Engineer: The target is a toxin from Alphaproteobacteria: MSVSYRFTRDAIEDLLSIWLYGDERWGEDQADRYQDELHAACQRIADGEAVTSVVEGKPDVRYLHCGRHFIFYVPSRSEVVVIAVLHERMDLPARLAKRLKGGA

The starting minibinder is: EEEEEEEEERVRRRGARFARLLDRLGLPIEEIIEIAIRMLRKAIDGGGTSRLSARILKYVLVYLVEKARRSNDPSDKVEELIAEFLDLARRLR

Co-folded model of the target and the binder:
Amino acid sequence: MSVSYRFTRDAIEDLLSIWLYGDERWGEDQADRYQDELHAACQRIADGEAVTSVVEGKPDVRYLHCGRHFIFYVPSRSEVVVIAVLHERMDLPARLAKRLKGGA
Amino acid sequence: EEEEEEEEERVRRRGARFARLLDRLGLPIEEIIEIAIRMLRKAIDGGGTSRLSARILKYVLVYLVEKARRSNDPSDKVEELIAEFLDLARRLR
Repeated sequence: MSVSYRFTRDAIEDLLSIWLYGDERWGEDQADRYQDELHAACQRIADGEAVTSVVEGKPDVRYLHCGRHFIFYVPSRSEVVVIAVLHERMDLPARLAKRLKGGA
Repeated sequence: EEEEEEEEERVRRRGARFARLLDRLGLPIEEIIEIAIRMLRKAIDGGGTSRLSARILKYVLVYLVEKARRSNDPSDKVEELIAEFLDLARRLR
């Protein structure tokens, strides 16, 4: 049994920026395929079928590595809230800290 | 001339793809416009996106603004967003 998932505004901006970058580098078809991959990973998280980890020091925040990005989310009984989709080479602790403060 | 036509088609094609991503989110149009404006502002202010990306954002924003104008009873928020977009669009030549 799956729950629904949704994105915060910041996570939406992450996804859209990823599409724009991918389109410019590899073209619109590859950018679309990568978006599908990210959404499929979100669906697997919502279905309880993904192997995920807890963010150190943030017991309510979990993550999954998908492609070149980490998907950060907060689970609940009724939904999964994706709060960030960040490239693996970013300063992840700093970026995530801003999102949790802005997301409150 | 042929290069200009190809560039315009390139932007239009990408705009249609981008619009489908936005539609997939199921958000109110006001929220979508606000996000797109924030992204366009970053692109103009040197936020690391390309000129192509800025053109795609502008194209999609024109579409979204026209869609918002056709809705009944546009809110003060929508009018503020439209004004902000027009100011940004003038800077993006």

Analyst: All structures and mutation effects here are inferred by computation, not measured.

Engineer: What happens with L to M at position 22 and R to H at position 38?

Analyst: The candidate scores below the parent sequence. M22 still rests against target L16, but H38 offers target E13 a hydrogen bond where arginine made a salt bridge. Weaker charge pairing may be the cost.

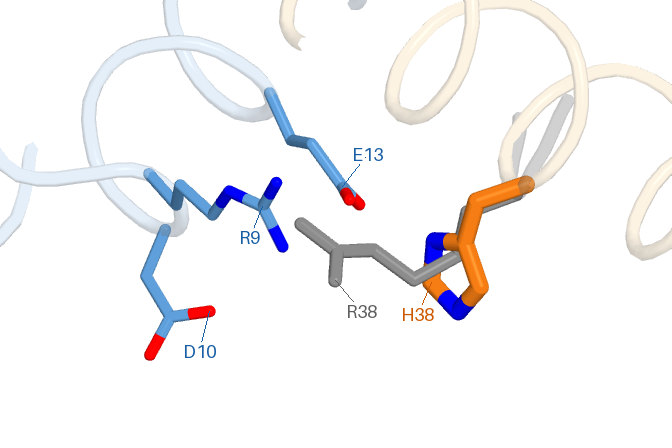
R to H at position 38 near target R9, D10 and E13, with the old side chain gray, the new orange and target residues blue. Dashes in these pictures mark polar contacts in a single prediction; the description keeps to bonds found in a majority of the models.

Engineer: And R to L at position 14, with L to I at position 22?

Analyst: The modelled interface deteriorates sharply. In the binder's first helix, L14 still touches target W19 but cannot replace arginine's salt bridges to target D23 and E28. I22 also loses hold of target L16.

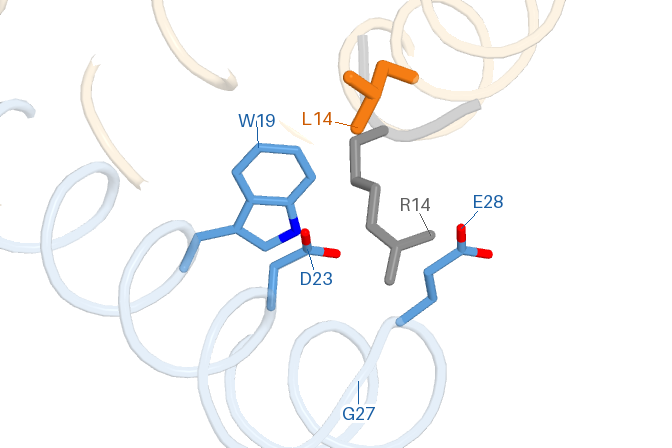
R to L at position 14, beside target W19, D23 and E28.

Engineer: How about R to H at position 13 and E to K at position 34?

Analyst: That is a poorer predicted binder. The salt bridge to target E28 becomes a hydrogen bond from H13, while K34 puts positive charge beside target R9, probably turning attraction into repulsion.

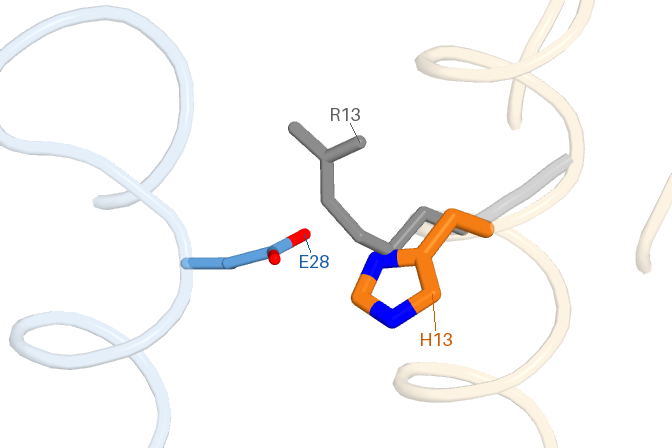
R to H at position 13, beside target E28.

Engineer: R to K at position 13, with F to E at position 18?

Analyst: Predicted to be very damaging, with no reliable docking. Lysine preserves the charge that paired with target E28, so I suspect E18, which puts a carboxylate where a ring covered hydrophobic target L16, W19 and L20.

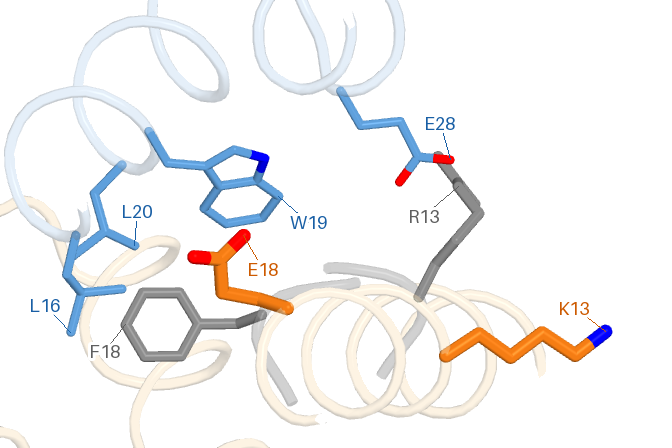
F to E at position 18 and R to K at position 13, with target L16, W19, L20 and E28.

Engineer: What about R to K at both positions 14 and 24?

Analyst: The pair is predicted to be tolerated, scoring about level, and the parent sequence stays. The lysines keep the salt bridges to target D23, E28 and D36 but lose packing against target W19 and H39. Charge seems to matter more here.

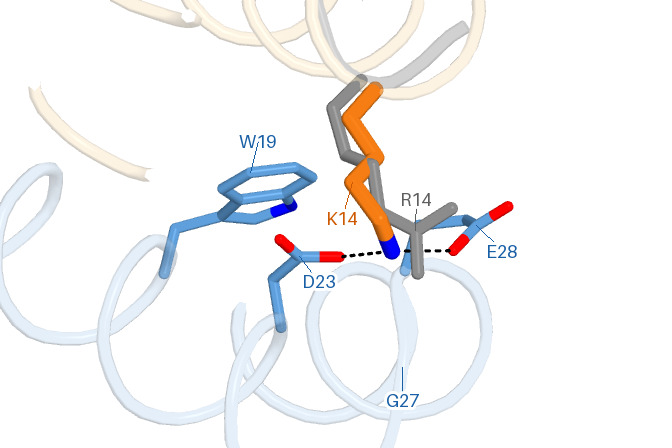
R to K at position 14, near target W19, D23 and E28.

Engineer: R to N at position 14, plus R to F at position 38?

Analyst: This scores far below the parent sequence, and its placement is uncertain. Both mutations remove positive charges that paired with target acids: D23 and E28 for the first, E13 for the second.

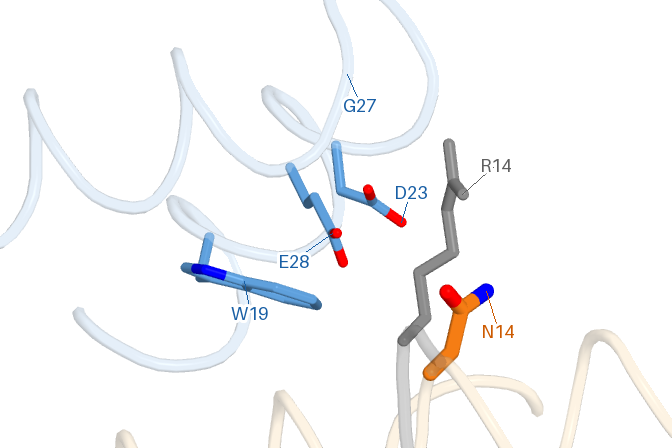
R to N at position 14, with target W19, D23 and E28.

Engineer: Suppose we take E to Y at position 34 and S to Y at position 53?

Analyst: The modelled interface deteriorates. On the third helix, Y53 adds hydrogen bonds to target E24 and the backbone of target L20 and Y21. However, Y34 merely leans on target R9, and binder K77 now approaches that arginine. Poorer electrostatics may outweigh the gains.

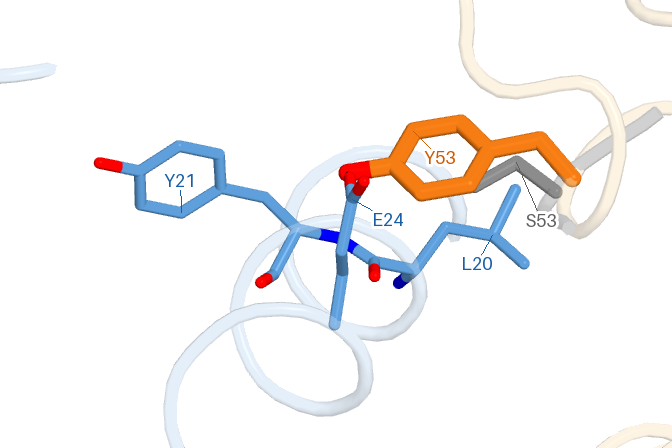
S to Y at position 53, beside target L20, Y21 and E24.

Engineer: R to Q at position 17, with M to Y at position 39?

Analyst: A much poorer predicted binder, with no dependable binding geometry. Glutamine cannot reproduce binder R17's salt bridges to target D29 and D32, and tyrosine may fit badly where flexible methionine lay across target E13, L16 and S17.

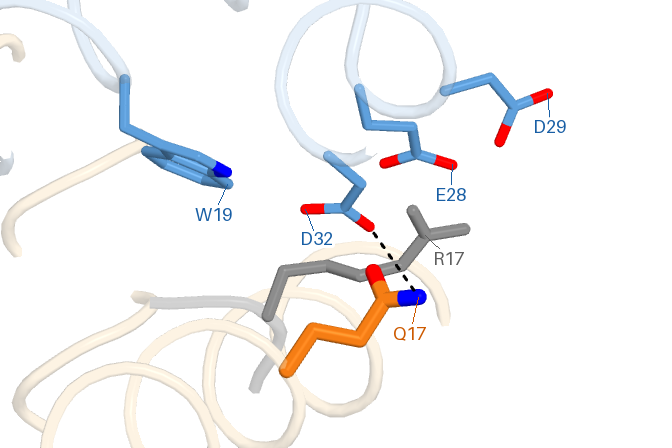
R to Q at position 17, with target W19, E28, D29 and D32.

Engineer: L to N at position 27 and S to I at position 53?

Analyst: The candidate falls well below the parent sequence. N27, in a loop, still touches target I12 and gains a hydrogen bond to target F7's backbone, while I53 keeps the contact with target L20. These contacts don't explain the drop.

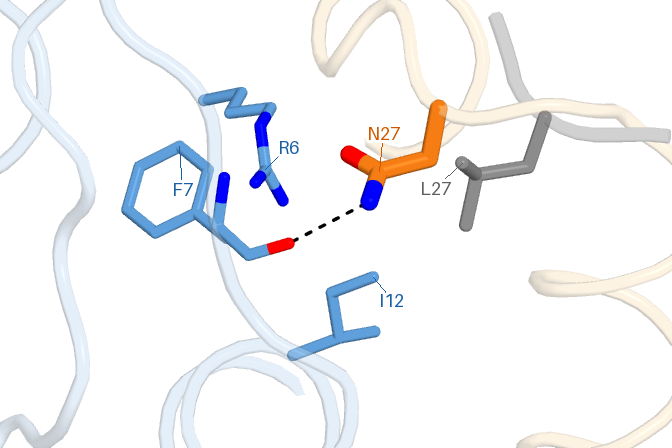
L to N at position 27, near target R6, F7 and I12.

Engineer: What follows from K to H at position 42 and S to N at position 50?

Analyst: A large deterioration in the modelled interface. H42 gives up the salt bridge to target E13, and N50 only grazes target E24, which serine hydrogen-bonded. Both shifts sacrifice a polar link to an acid.

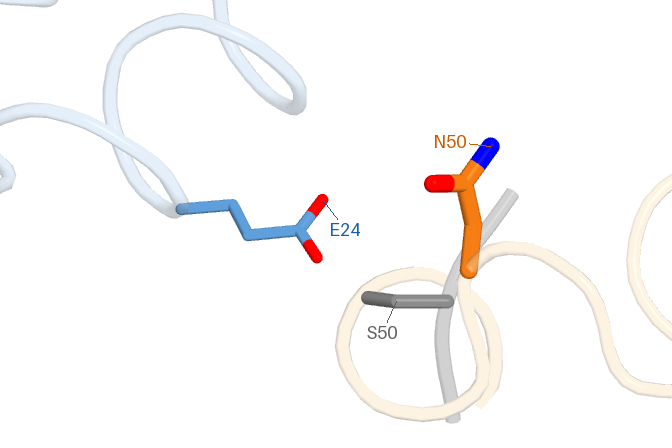
S to N at position 50, beside target E24.

Engineer: R to Y at position 20, with K to R at position 42?

Analyst: Together they are predicted to be highly damaging. Binder position 20 makes no lasting contact either way, and R42 scarcely reaches target E13 despite its charge. Binder R17 also loses target E28 and D29, and binder L21 loses target Q35, suggesting a wider disturbance.

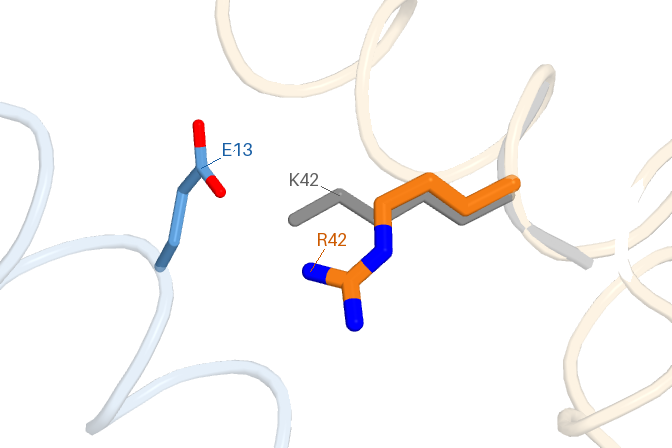
K to R at position 42, beside target E13.

Engineer: S to H at position 50 and S to M at position 53?

Analyst: That scores far lower. M53 still meets target L20, but H50 drops the hydrogen bond to target E24. Small serine may suit this loop better.

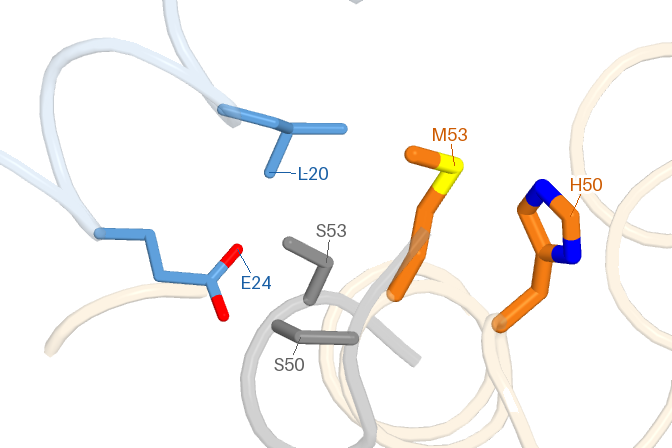
S to H at position 50 and S to M at position 53, with target L20 and E24.

Engineer: How do R to Y at position 13 and L to M at position 21 fare?

Analyst: They make a poorer predicted binder. Y13 forfeits the salt bridge to target E28, and M21 lets go of target L16. Neighbors lose packing on target W19 and I12, so the first helix may sit less snugly.

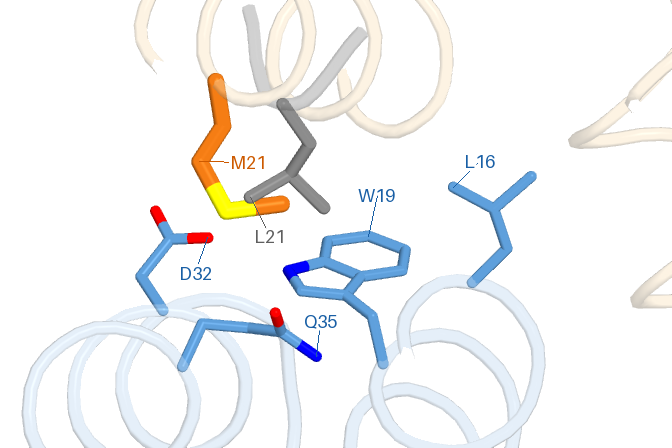
L to M at position 21, among target L16, W19, D32 and Q35.

Engineer: R to W at position 17, with M to A at position 39?

Analyst: The prediction is severely damaging, and no trustworthy arrangement emerges. Tryptophan has no charge for target D29 and D32, and alanine is probably too short to cover target L16. Either could be responsible.

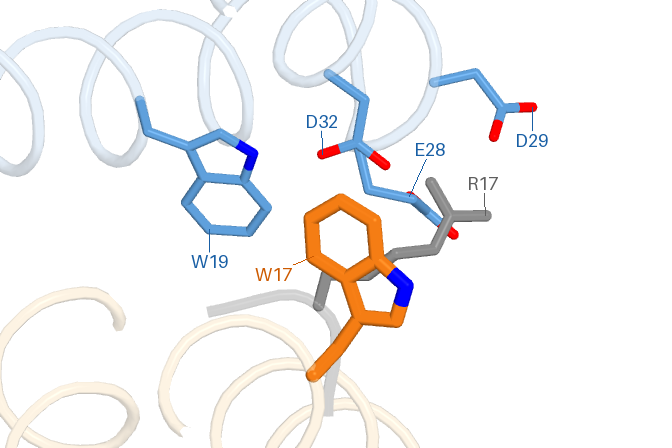
R to W at position 17, overlaid on the parent sequence's pose, with target W19, E28, D29 and D32.

Engineer: K to L at position 42 and L to F at position 57?

Analyst: The candidate ranks below the parent sequence. L42 cannot form lysine's salt bridge with target E13, and F57, though larger, loses leucine's contact with target L20.

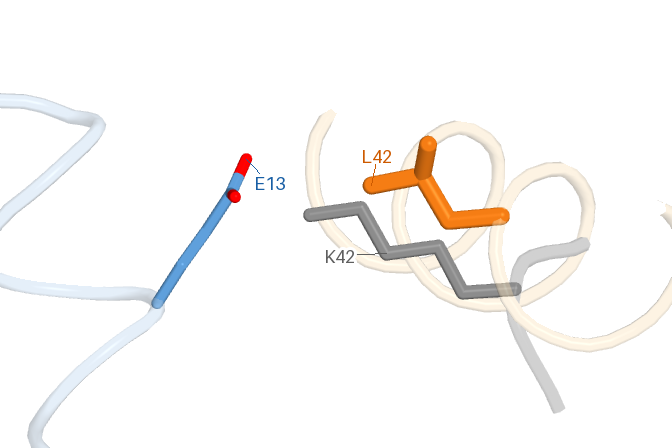
K to L at position 42, near target E13.

Engineer: L to F at position 25, with R to M at position 51?

Analyst: This is a better predicted binder and becomes the parent sequence. F25 keeps target F7 and I12 and extends to target L15 and H39, plausibly filling a mostly hydrophobic patch more fully. Position 51 has no stable target contact before or after, though an indirect contribution remains possible.

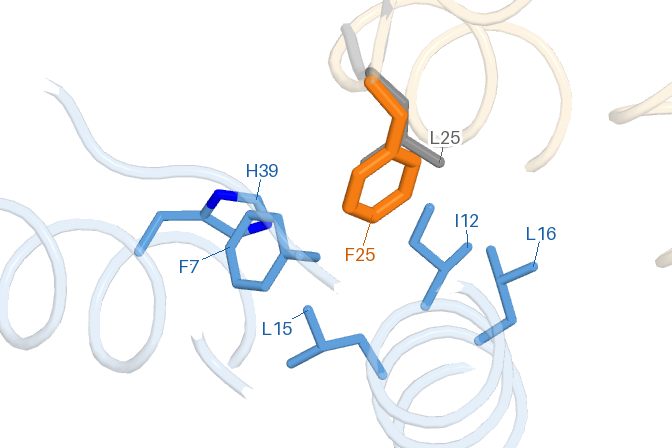
L to F at position 25, among target F7, I12, L15, L16 and H39.

Engineer: R to K at position 14, with A to I at position 36?

Analyst: The modelled interface improves, and both mutations carry forward. K14 retains the salt bridges to target D23 and E28 while releasing target W19. I36 just brushes target L16, and binder I35 gains target E13. K14 appeared in a neutral pair earlier, so I36 may help seat the second helix, but it is never tested alone.

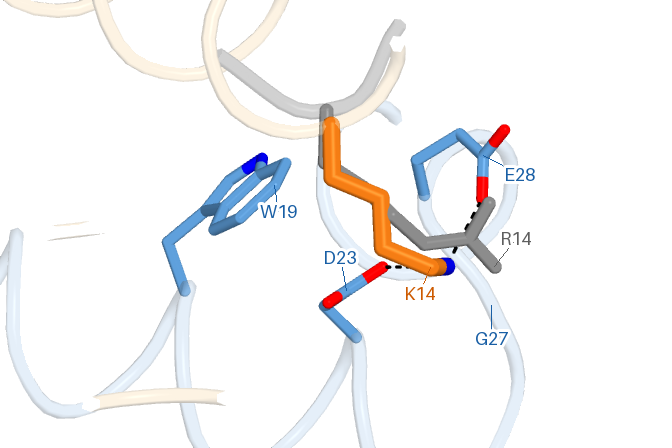
R to K at position 14, alongside target W19, D23 and E28.

Engineer: I to W at position 35 and R to Y at position 38?

Analyst: It scores below the parent sequence and is set aside. W35 reaches target L16 but leaves target R9 and I12, and Y38 loses arginine's salt bridges to target D10 and E13. Binder M39 and K42 lose contacts too, suggesting the rings unsettle the second helix.

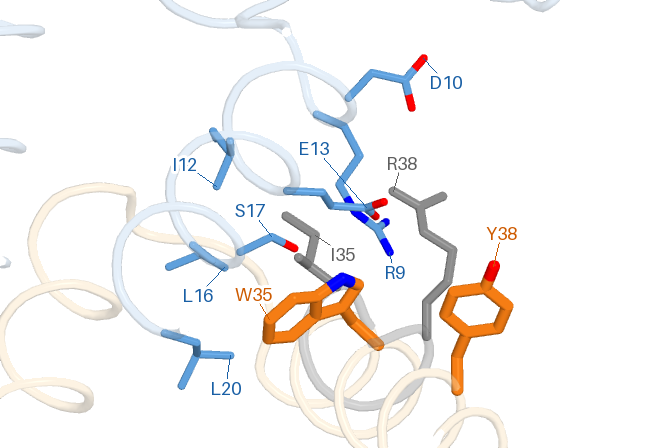
I to W at position 35 and R to Y at position 38, with target R9, D10, I12, E13 and L16.

Engineer: Which design is best overall?

Analyst: The one carrying K14, F25, I36 and M51, which scores above the start and has a confidently predicted interface: EEEEEEEEERVRRKGARFARLLDRFGLPIEEIIEIIIRMLRKAIDGGGTSMLSARILKYVLVYLVEKARRSNDPSDKVEELIAEFLDLARRLR

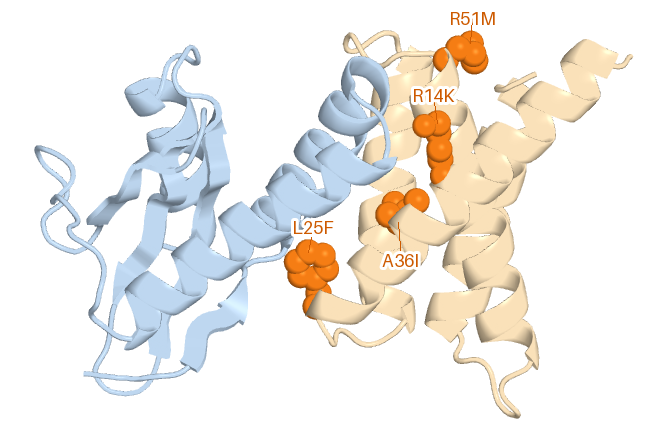
The final complex, with the target pale blue, the binder pale orange and changed side chains as orange spheres.

Engineer: What does this target want from a binder?

Analyst: The predictions favor a hydrophobic center bordered by complementary charges, although paired mutations leave individual contributions uncertain. Binder F18, L21, L22 and M39 cover the area around target L16 and W19. An aromatic at 25 reaches target F7, I12 and L15, while binder L27 and I35 meet target I12, and binder I56 and L57 meet target L20.

Around that center, they favor positive side chains at binder positions 13, 14, 17, 24, 38 and 42, facing the target's acids. Lysine serves at 14 and 24, while 42 fares best keeping it. Acidic binder residues at 31 and 34 suit target R9, and serine at 50 suits target E24.

They argue against neutralizing those charges, placing an acid at 18, putting positive charge near target R9, or crowding the second helix with rings.